The antibody Fv covered a surface where two helices flank a short stretch of β-strands, with charged side chains scattered among exposed backbone groups and a few hydrophobic residues. That surface belongs to a MarR family DNA-binding transcriptional regulator from Actinomycetes.

Target sequence: MDSELADLVHRVGRRLKHGYAAGFAPLGLSPGQARALGAIARAGEPLRMVQLADALRIAPRSVTSVIDSLEEAGFVRRDVDPANRRSTLVSLTREGQDAVTEVAEIRRDVATHTFGVLTEEQQGRLADLLRAVDAD

Starting Fv: VH: QVQLVQSGAEVKKPGASVKVSCKASGYNILLRRIEWVRQAPRQGLEWMGEILPRLLKIRLNQKFKDRVTMTRDTSTSTVYMELSSLRSEDTAVYYCARKSNKGYFDYWGQGTLVTVSS VL: DIVMTQTPLSLSVTPGQPASISCRSSQSLLDSNGHTRLYWYLHKPGQPPQLLIYEASNRYSGVPDRFSGSGSGTDFTLKISRVEAEDVGVYYCMQDLNDITTFGGGTKVEIK

Predicted structure:
Amino acid sequence: MDSELADLVHRVGRRLKHGYAAGFAPLGLSPGQARALGAIARAGEPLRMVQLADALRIAPRSVTSVIDSLEEAGFVRRDVDPANRRSTLVSLTREGQDAVTEVAEIRRDVATHTFGVLTEEQQGRLADLLRAVDAD
Amino acid sequence: QVQLVQSGAEVKKPGASVKVSCKASGYNILLRRIEWVRQAPRQGLEWMGEILPRLLKIRLNQKFKDRVTMTRDTSTSTVYMELSSLRSEDTAVYYCARKSNKGYFDYWGQGTLVTVSS
Amino acid sequence: DIVMTQTPLSLSVTPGQPASISCRSSQSLLDSNGHTRLYWYLHKPGQPPQLLIYEASNRYSGVPDRFSGSGSGTDFTLKISRVEAEDVGVYYCMQDLNDITTFGGGTKVEIK
């Protein structure tokens, strides 16, 4: 196992995470909040907290904290789940939909900055290699 | 304890401009839209437009698009609505209101009377 | 812009009797999340408007239960089961679908 290769992948990953955090900060979003917004958007319909926890692969308690923050910021709303009045459904506000668009643009900009030292051909080859490693 | 406090009454001549302030307290003004609504004497409520202060994102009633400017000052938690080229028909009480995540206007300013007369 | 039409223009009501106000929109107010973007406000002279009903049928916190909203699509109704003196004022429906807000023309409610 080439430990240098693993270290390089890890360092590039940290650069991406740092770029995302810096890019989202002016929006008032943490990377976790941005991921949650994206998950709600991809569902295309109101989600239960359990469904969101499953989509993000985090503990339900952690999801509650993230959603509290997003609701305070005006990006999501909660409504009573008609099928189970003890639970809530979470959906995007109009502001949340706009934020999802901005998050996507920021992710593209960070990726362009991070990989822009490579040609398009080199990026394509890197992507192919990473897919091969990521395959189960 | 959310509160919106507007600037005081104004008397203006036709052709002038008026700038009404709306100062928010009890919440972070960046996080909610502020709506502007007016009511002329013996008339109904008329929506003028809105601002989302965080993004400086503005939507206007087309009737006013050429005469209304909206701005904010985050350091004072204040938004402003400026109406230019005033006419006598612009005599009205002007309200600011906060828009909730569910679309309703939950907190309103006290209103600002603007009188346009020669 | 979505046109909001209220009827009647005014009501004169005996205290304790019911009142009913109609609001029609030029297009459906149902949004993509299944919420009906229709709201009712009461405007008393000398005060800012106050919210009564949101999303067609939900009573806002602190609003007496004699107020109820109903309707869907393009036809909406606000009902006051027993009109009291404090209910005097002008009632407005409002919509906020498609990022542009419009109000109905208003319905004045007064006591006989």

All structures were predicted, and effects on binding were computed from them rather than measured. Numbering is sequential along each chain. Binder residues are labelled VH or VL, and the rest are the target's. Each round added a mutation to the template, the best design up to that point.

Round 1 tested VL E55R in CDR-L2, where the glutamate formed a salt bridge with Arg77 and lay near Asp79. In the prediction, the mutation seemed strongly unfavorable to binding, and it was dropped. The Fv could no longer be placed reliably, probably because attraction to Arg77 had become repulsion.

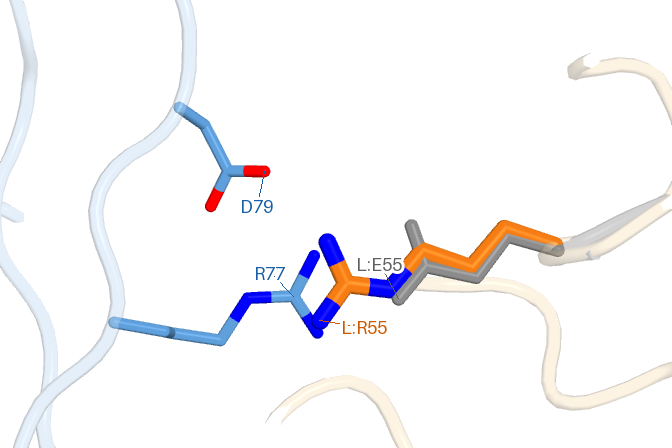
VL E55R, overlaid on the template's pose beside Arg77 and Asp79, with the old side chain gray, the new one orange and target residues blue. Throughout, dashed lines are the polar contacts of just the one model drawn; the text goes by what most predictions agree on, which may be fewer bonds.

Round 2 was VH L52F in CDR-H2, where the leucine rested against Glu95. The modelled interaction benefited, and this variant became the template. The ring reached Phe75 as well as Glu95, suggesting that it filled the space better. Nearby, VH Leu55 met Asp98, while VH Arg54 left Phe75 and VH Lys57 lost its salt bridge to Asp98.

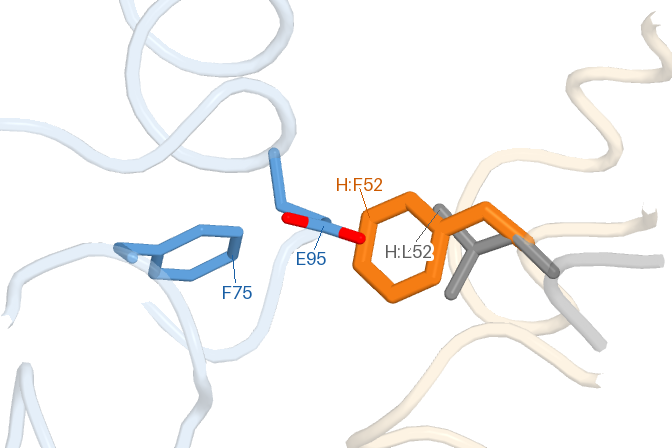
VH L52F with Phe75 and Glu95.

In round 3, VH R32I replaced a CDR-H1 arginine that hydrogen-bonded to the backbone of Glu72. The variant showed much poorer predicted binding and was set aside. No dependable pose emerged, but a short, nonpolar side chain presumably could not stand in for the arginine's reach and hydrogen bonding.

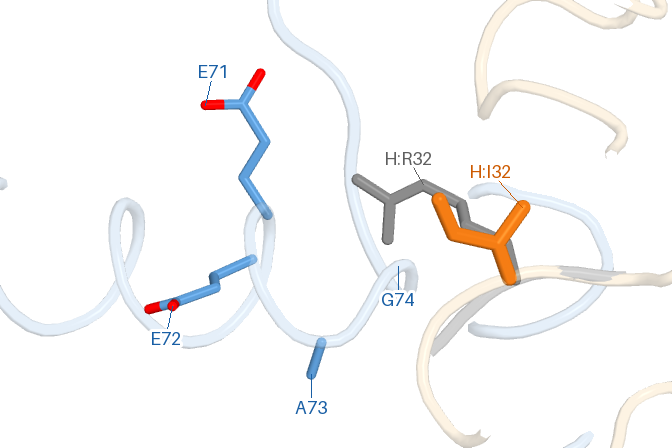
VH R32I beside Glu71 through Gly74.

Round 4 introduced VH L31E next door, where the leucine lay against Glu72 and Ala73. The computed outcome for target engagement was a large improvement, and the template became VH L31E+L52F. The glutamate touched the same residues and brought a like charge close to Glu72, so the contacts did not explain the gain.

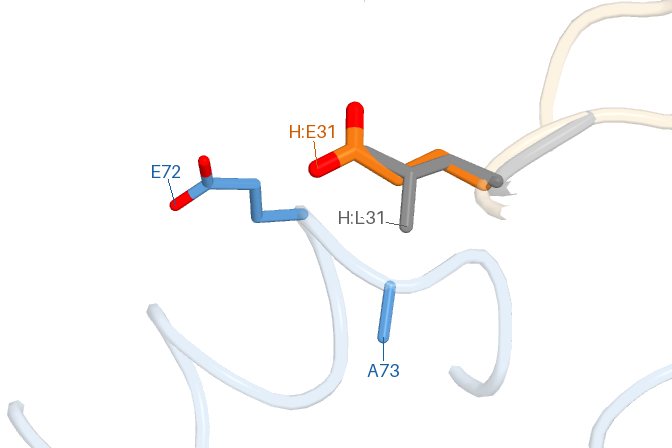
VH L31E with Glu72 and Ala73.

Round 5 made VL D99N in CDR-L3, neutralizing an aspartate that was salt-bridged to Arg94. The variant was expected to bind about as well as the template, which was retained. The asparagine lay against Arg94 and hydrogen-bonded to it, perhaps compensating for the lost charge.

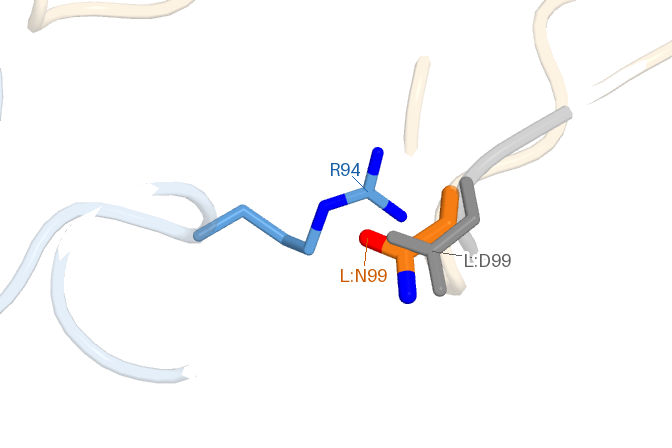
VL D99N with Arg94.

Round 6 replaced the same partner of Arg94 with a longer amide, VL D99Q. This seemed inconsequential for predicted binding and was not carried forward. The glutamine touched Arg94 without a hydrogen bond, suggesting that neither polar interaction had contributed much.

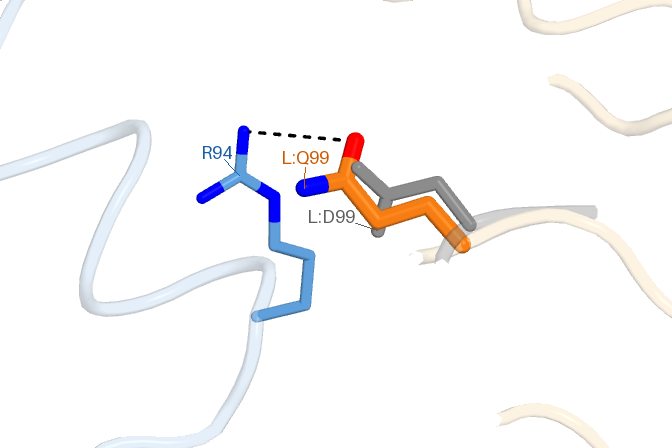
VL D99Q with Arg94.

Round 7 took up VH N101Q in CDR-H3. The asparagine hydrogen-bonded to the backbones of Glu71 and Val76 and nestled against Gly74 and Thr93. The modelled interaction suffered, and the template stood. Glutamine kept only the Thr93 contact, and VH Lys102 lost its hydrogen bond to the Arg78 backbone. The extra methylene probably pushed the amide out of register with its backbone partners.

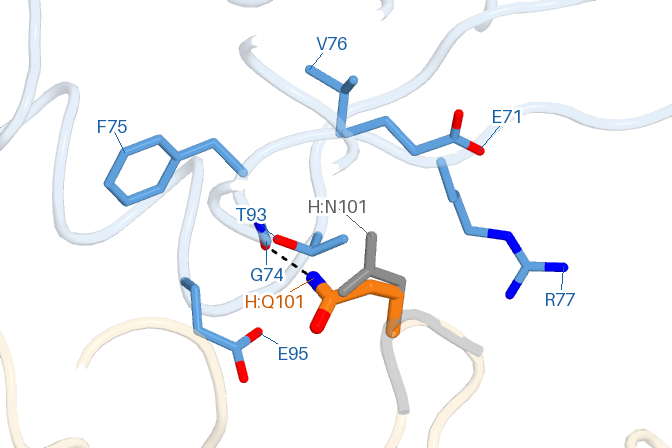
VH N101Q among target residues including Glu71, Gly74, Val76 and Thr93.

Round 8 returned to the arginine bonded to the Glu72 backbone, with VH R32V. This variant showed far poorer computed binding and was discarded. Valine made no lasting contact, VH Asn101 lost Gly74 and its bond to Glu71, and VH Lys102 lost its bond to Arg78. The arginine therefore appeared to help seat CDR-H3 as well.

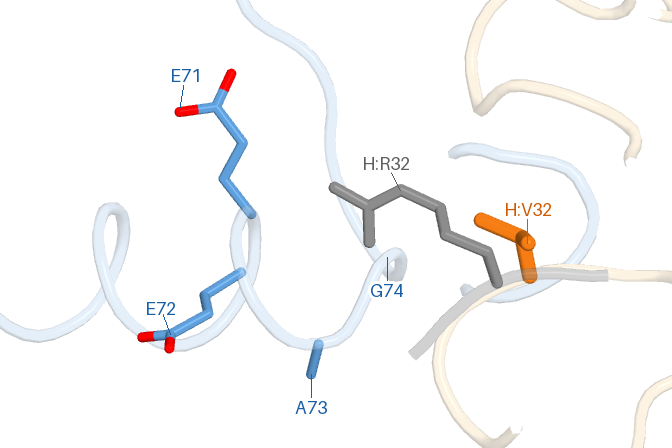
VH R32V beside Glu71 through Gly74.

Round 9, VH R32N, offered a short polar side chain in place of that same Glu72 partner. The predicted outcome was a large loss, so the arginine stayed. Asparagine found no stable partner. Although VH Arg54 regained Phe75, VH Glu31 left Ala73, and VH Asn101 again lost its Glu71 bond and Gly74 contact. Polarity without reach was apparently insufficient.

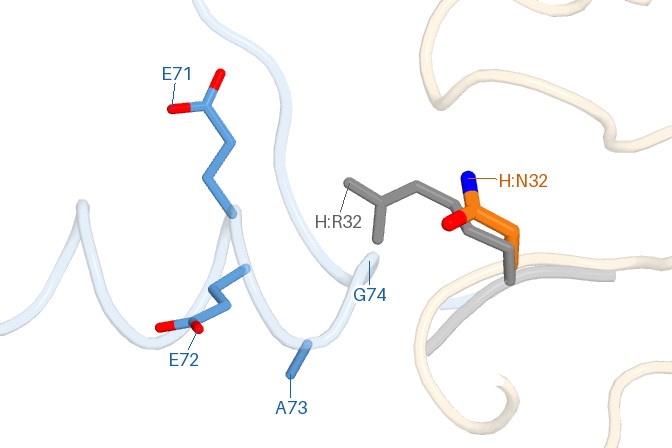
VH R32N beside Glu71 through Gly74.

Round 10 tested VH R33H in CDR-H1. This arginine formed a salt bridge with Glu95 but also pressed against the like-charged Arg94. Relative to the template, the variant was predicted to bind worse, and it was dropped. Histidine touched and hydrogen-bonded to Glu95, possibly a poor exchange because it gave up the salt bridge while remaining bulky.

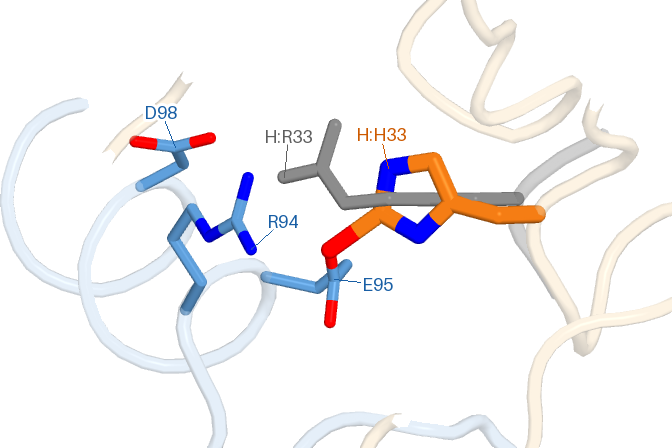
VH R33H with Arg94, Glu95 and Asp98.

In round 11, VH R59Q changed a CDR-H2 arginine that, in this template, leaned on Arg94 and formed a salt bridge with Asp98. The mutation seemed neutral for modelled binding and was not kept. Glutamine made no persistent contact, so losing the attraction to Asp98 may have been offset by relieving the repulsion from Arg94.

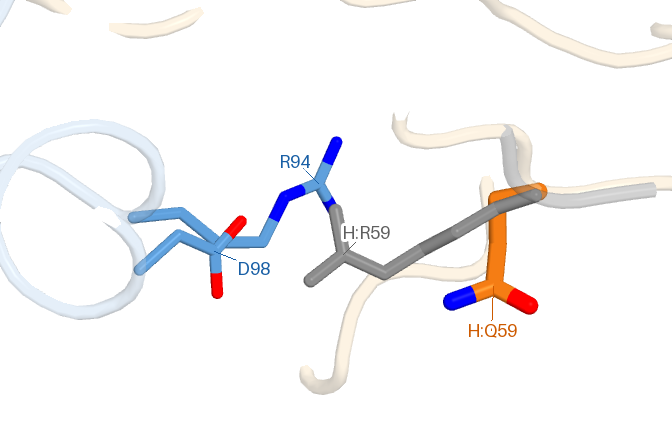
VH R59Q with Arg94 and Asp98.

Round 12 was VH K102R in CDR-H3. The lysine ran alongside the like-charged Arg77, hydrogen-bonded to the Arg78 backbone and formed a salt bridge with Asp79. The computed interaction was essentially unaffected, and the lysine stayed. Arginine reproduced all those contacts, as befits another long, basic side chain.

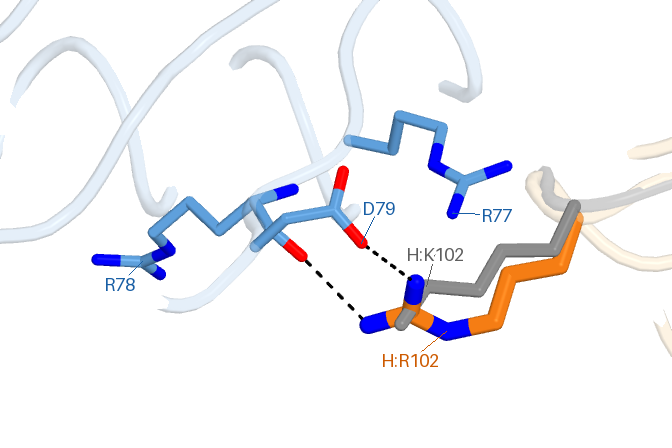
VH K102R with Arg77, Arg78 and Asp79.

Round 13 put an aromatic ring where arginine had bonded to the Glu72 backbone, VH R32Y. The variant showed much poorer predicted binding and was set aside. Tyrosine never settled against the target, and the surrounding contacts shifted just as they had with asparagine. Size alone did not seem to replace a flexible side chain tipped with a guanidinium group.

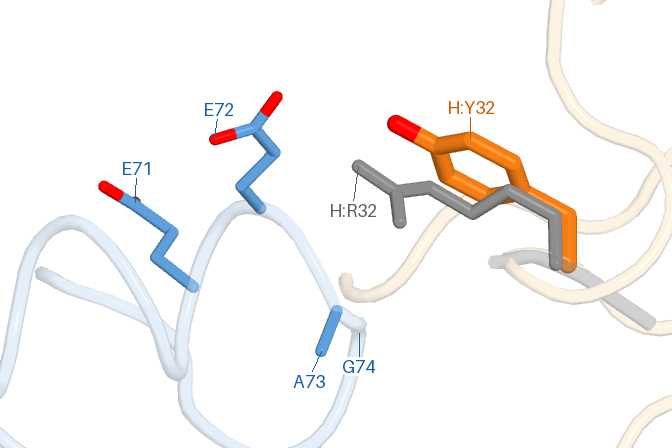
VH R32Y beside Glu71 through Gly74.

Round 14 made VH K57H in CDR-H2, where the lysine lay against Asp98. The modelled outcome was no appreciable change, leaving the template as it was. Histidine kept that contact and added hydrogen bonds to Asp98 and Glu102, which may have done little more than replace bonds to water.

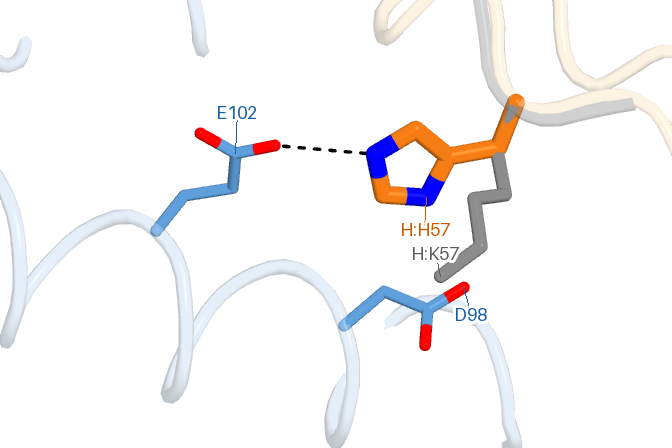
VH K57H with the target's Asp98 and Glu102.

Round 15, VH R33A, cut back the arginine that paired with Glu95 and abutted Arg94. This variant was predicted to bind better than the template and replaced it. Alanine only grazed Glu95, while VH Leu55 gained contacts with Leu27 and Ala99, and VH Glu50 came near the like-charged Glu95. Removing bulk along with the charge probably let CDR-H2 settle closer, which histidine may have been too large to allow.

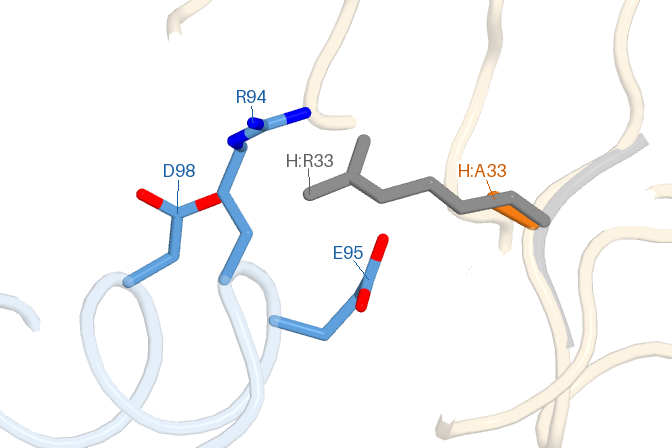
VH R33A with Arg94, Glu95 and Asp98.

Round 16 used VH K102E to reverse the charge of the lysine that touched Arg77 and bonded to Arg78 and Asp79. In the new template, this seemed inconsequential for predicted binding, and it was not adopted. The glutamate still lay against Arg77 but lost both bonds. Either they mattered little, or removing a positive charge beside Arg77 made up for them.

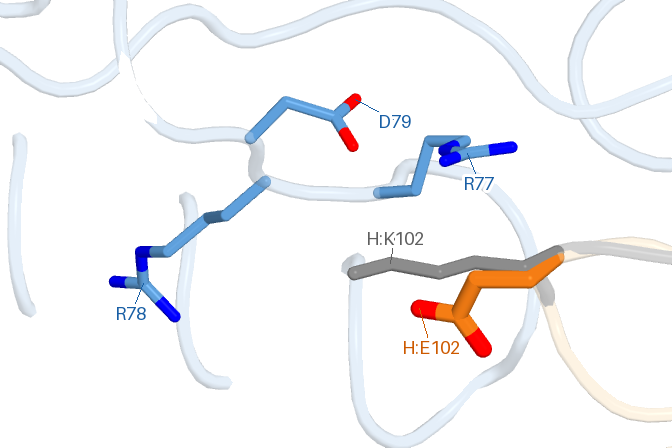
VH K102E with Arg77, Arg78 and Asp79.

The best design of the series was VH L31E+R33A+L52F, which had a confidently modelled interface and was predicted to bind far better than the starting Fv.

Its sequence: VH: QVQLVQSGAEVKKPGASVKVSCKASGYNILERAIEWVRQAPRQGLEWMGEIFPRLLKIRLNQKFKDRVTMTRDTSTSTVYMELSSLRSEDTAVYYCARKSNKGYFDYWGQGTLVTVSS VL: DIVMTQTPLSLSVTPGQPASISCRSSQSLLDSNGHTRLYWYLHKPGQPPQLLIYEASNRYSGVPDRFSGSGSGTDFTLKISRVEAEDVGVYYCMQDLNDITTFGGGTKVEIK

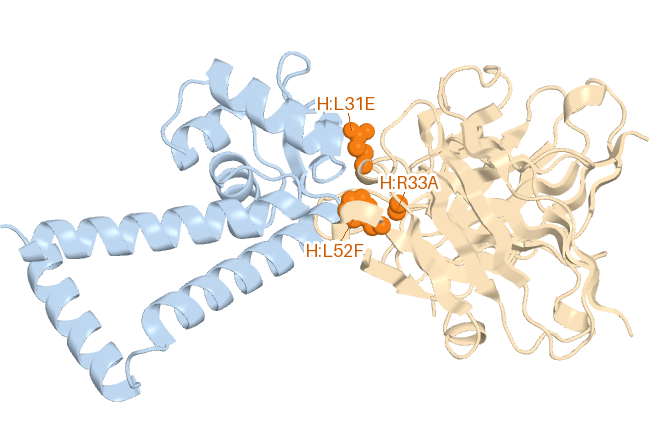
The whole final complex, with the target pale blue, the Fv pale orange and the side chains that differ from the start as orange spheres.

Taken together, the predictions favored a binder that held the target's backbone from Glu71 to Val76, using the long reach of VH Arg32 and the short amide of VH Asn101, and that met Arg77 with the acidic VL Glu55. They also favored an aromatic ring at VH 52 against Phe75 and Glu95, and a small side chain at VH 33, which accompanied more extensive packing by VH Leu55. Glutamate was much preferred to leucine at VH 31, for no evident structural reason. VH 57, VH 59, VH 102 and VL 99 tolerated the substitutions tried, even when salt bridges were lost or hydrogen bonds gained. The changes to avoid, according to the models, were replacing VH Arg32, lengthening VH Asn101, putting histidine at VH 33, and facing Arg77 with another arginine at VL 55.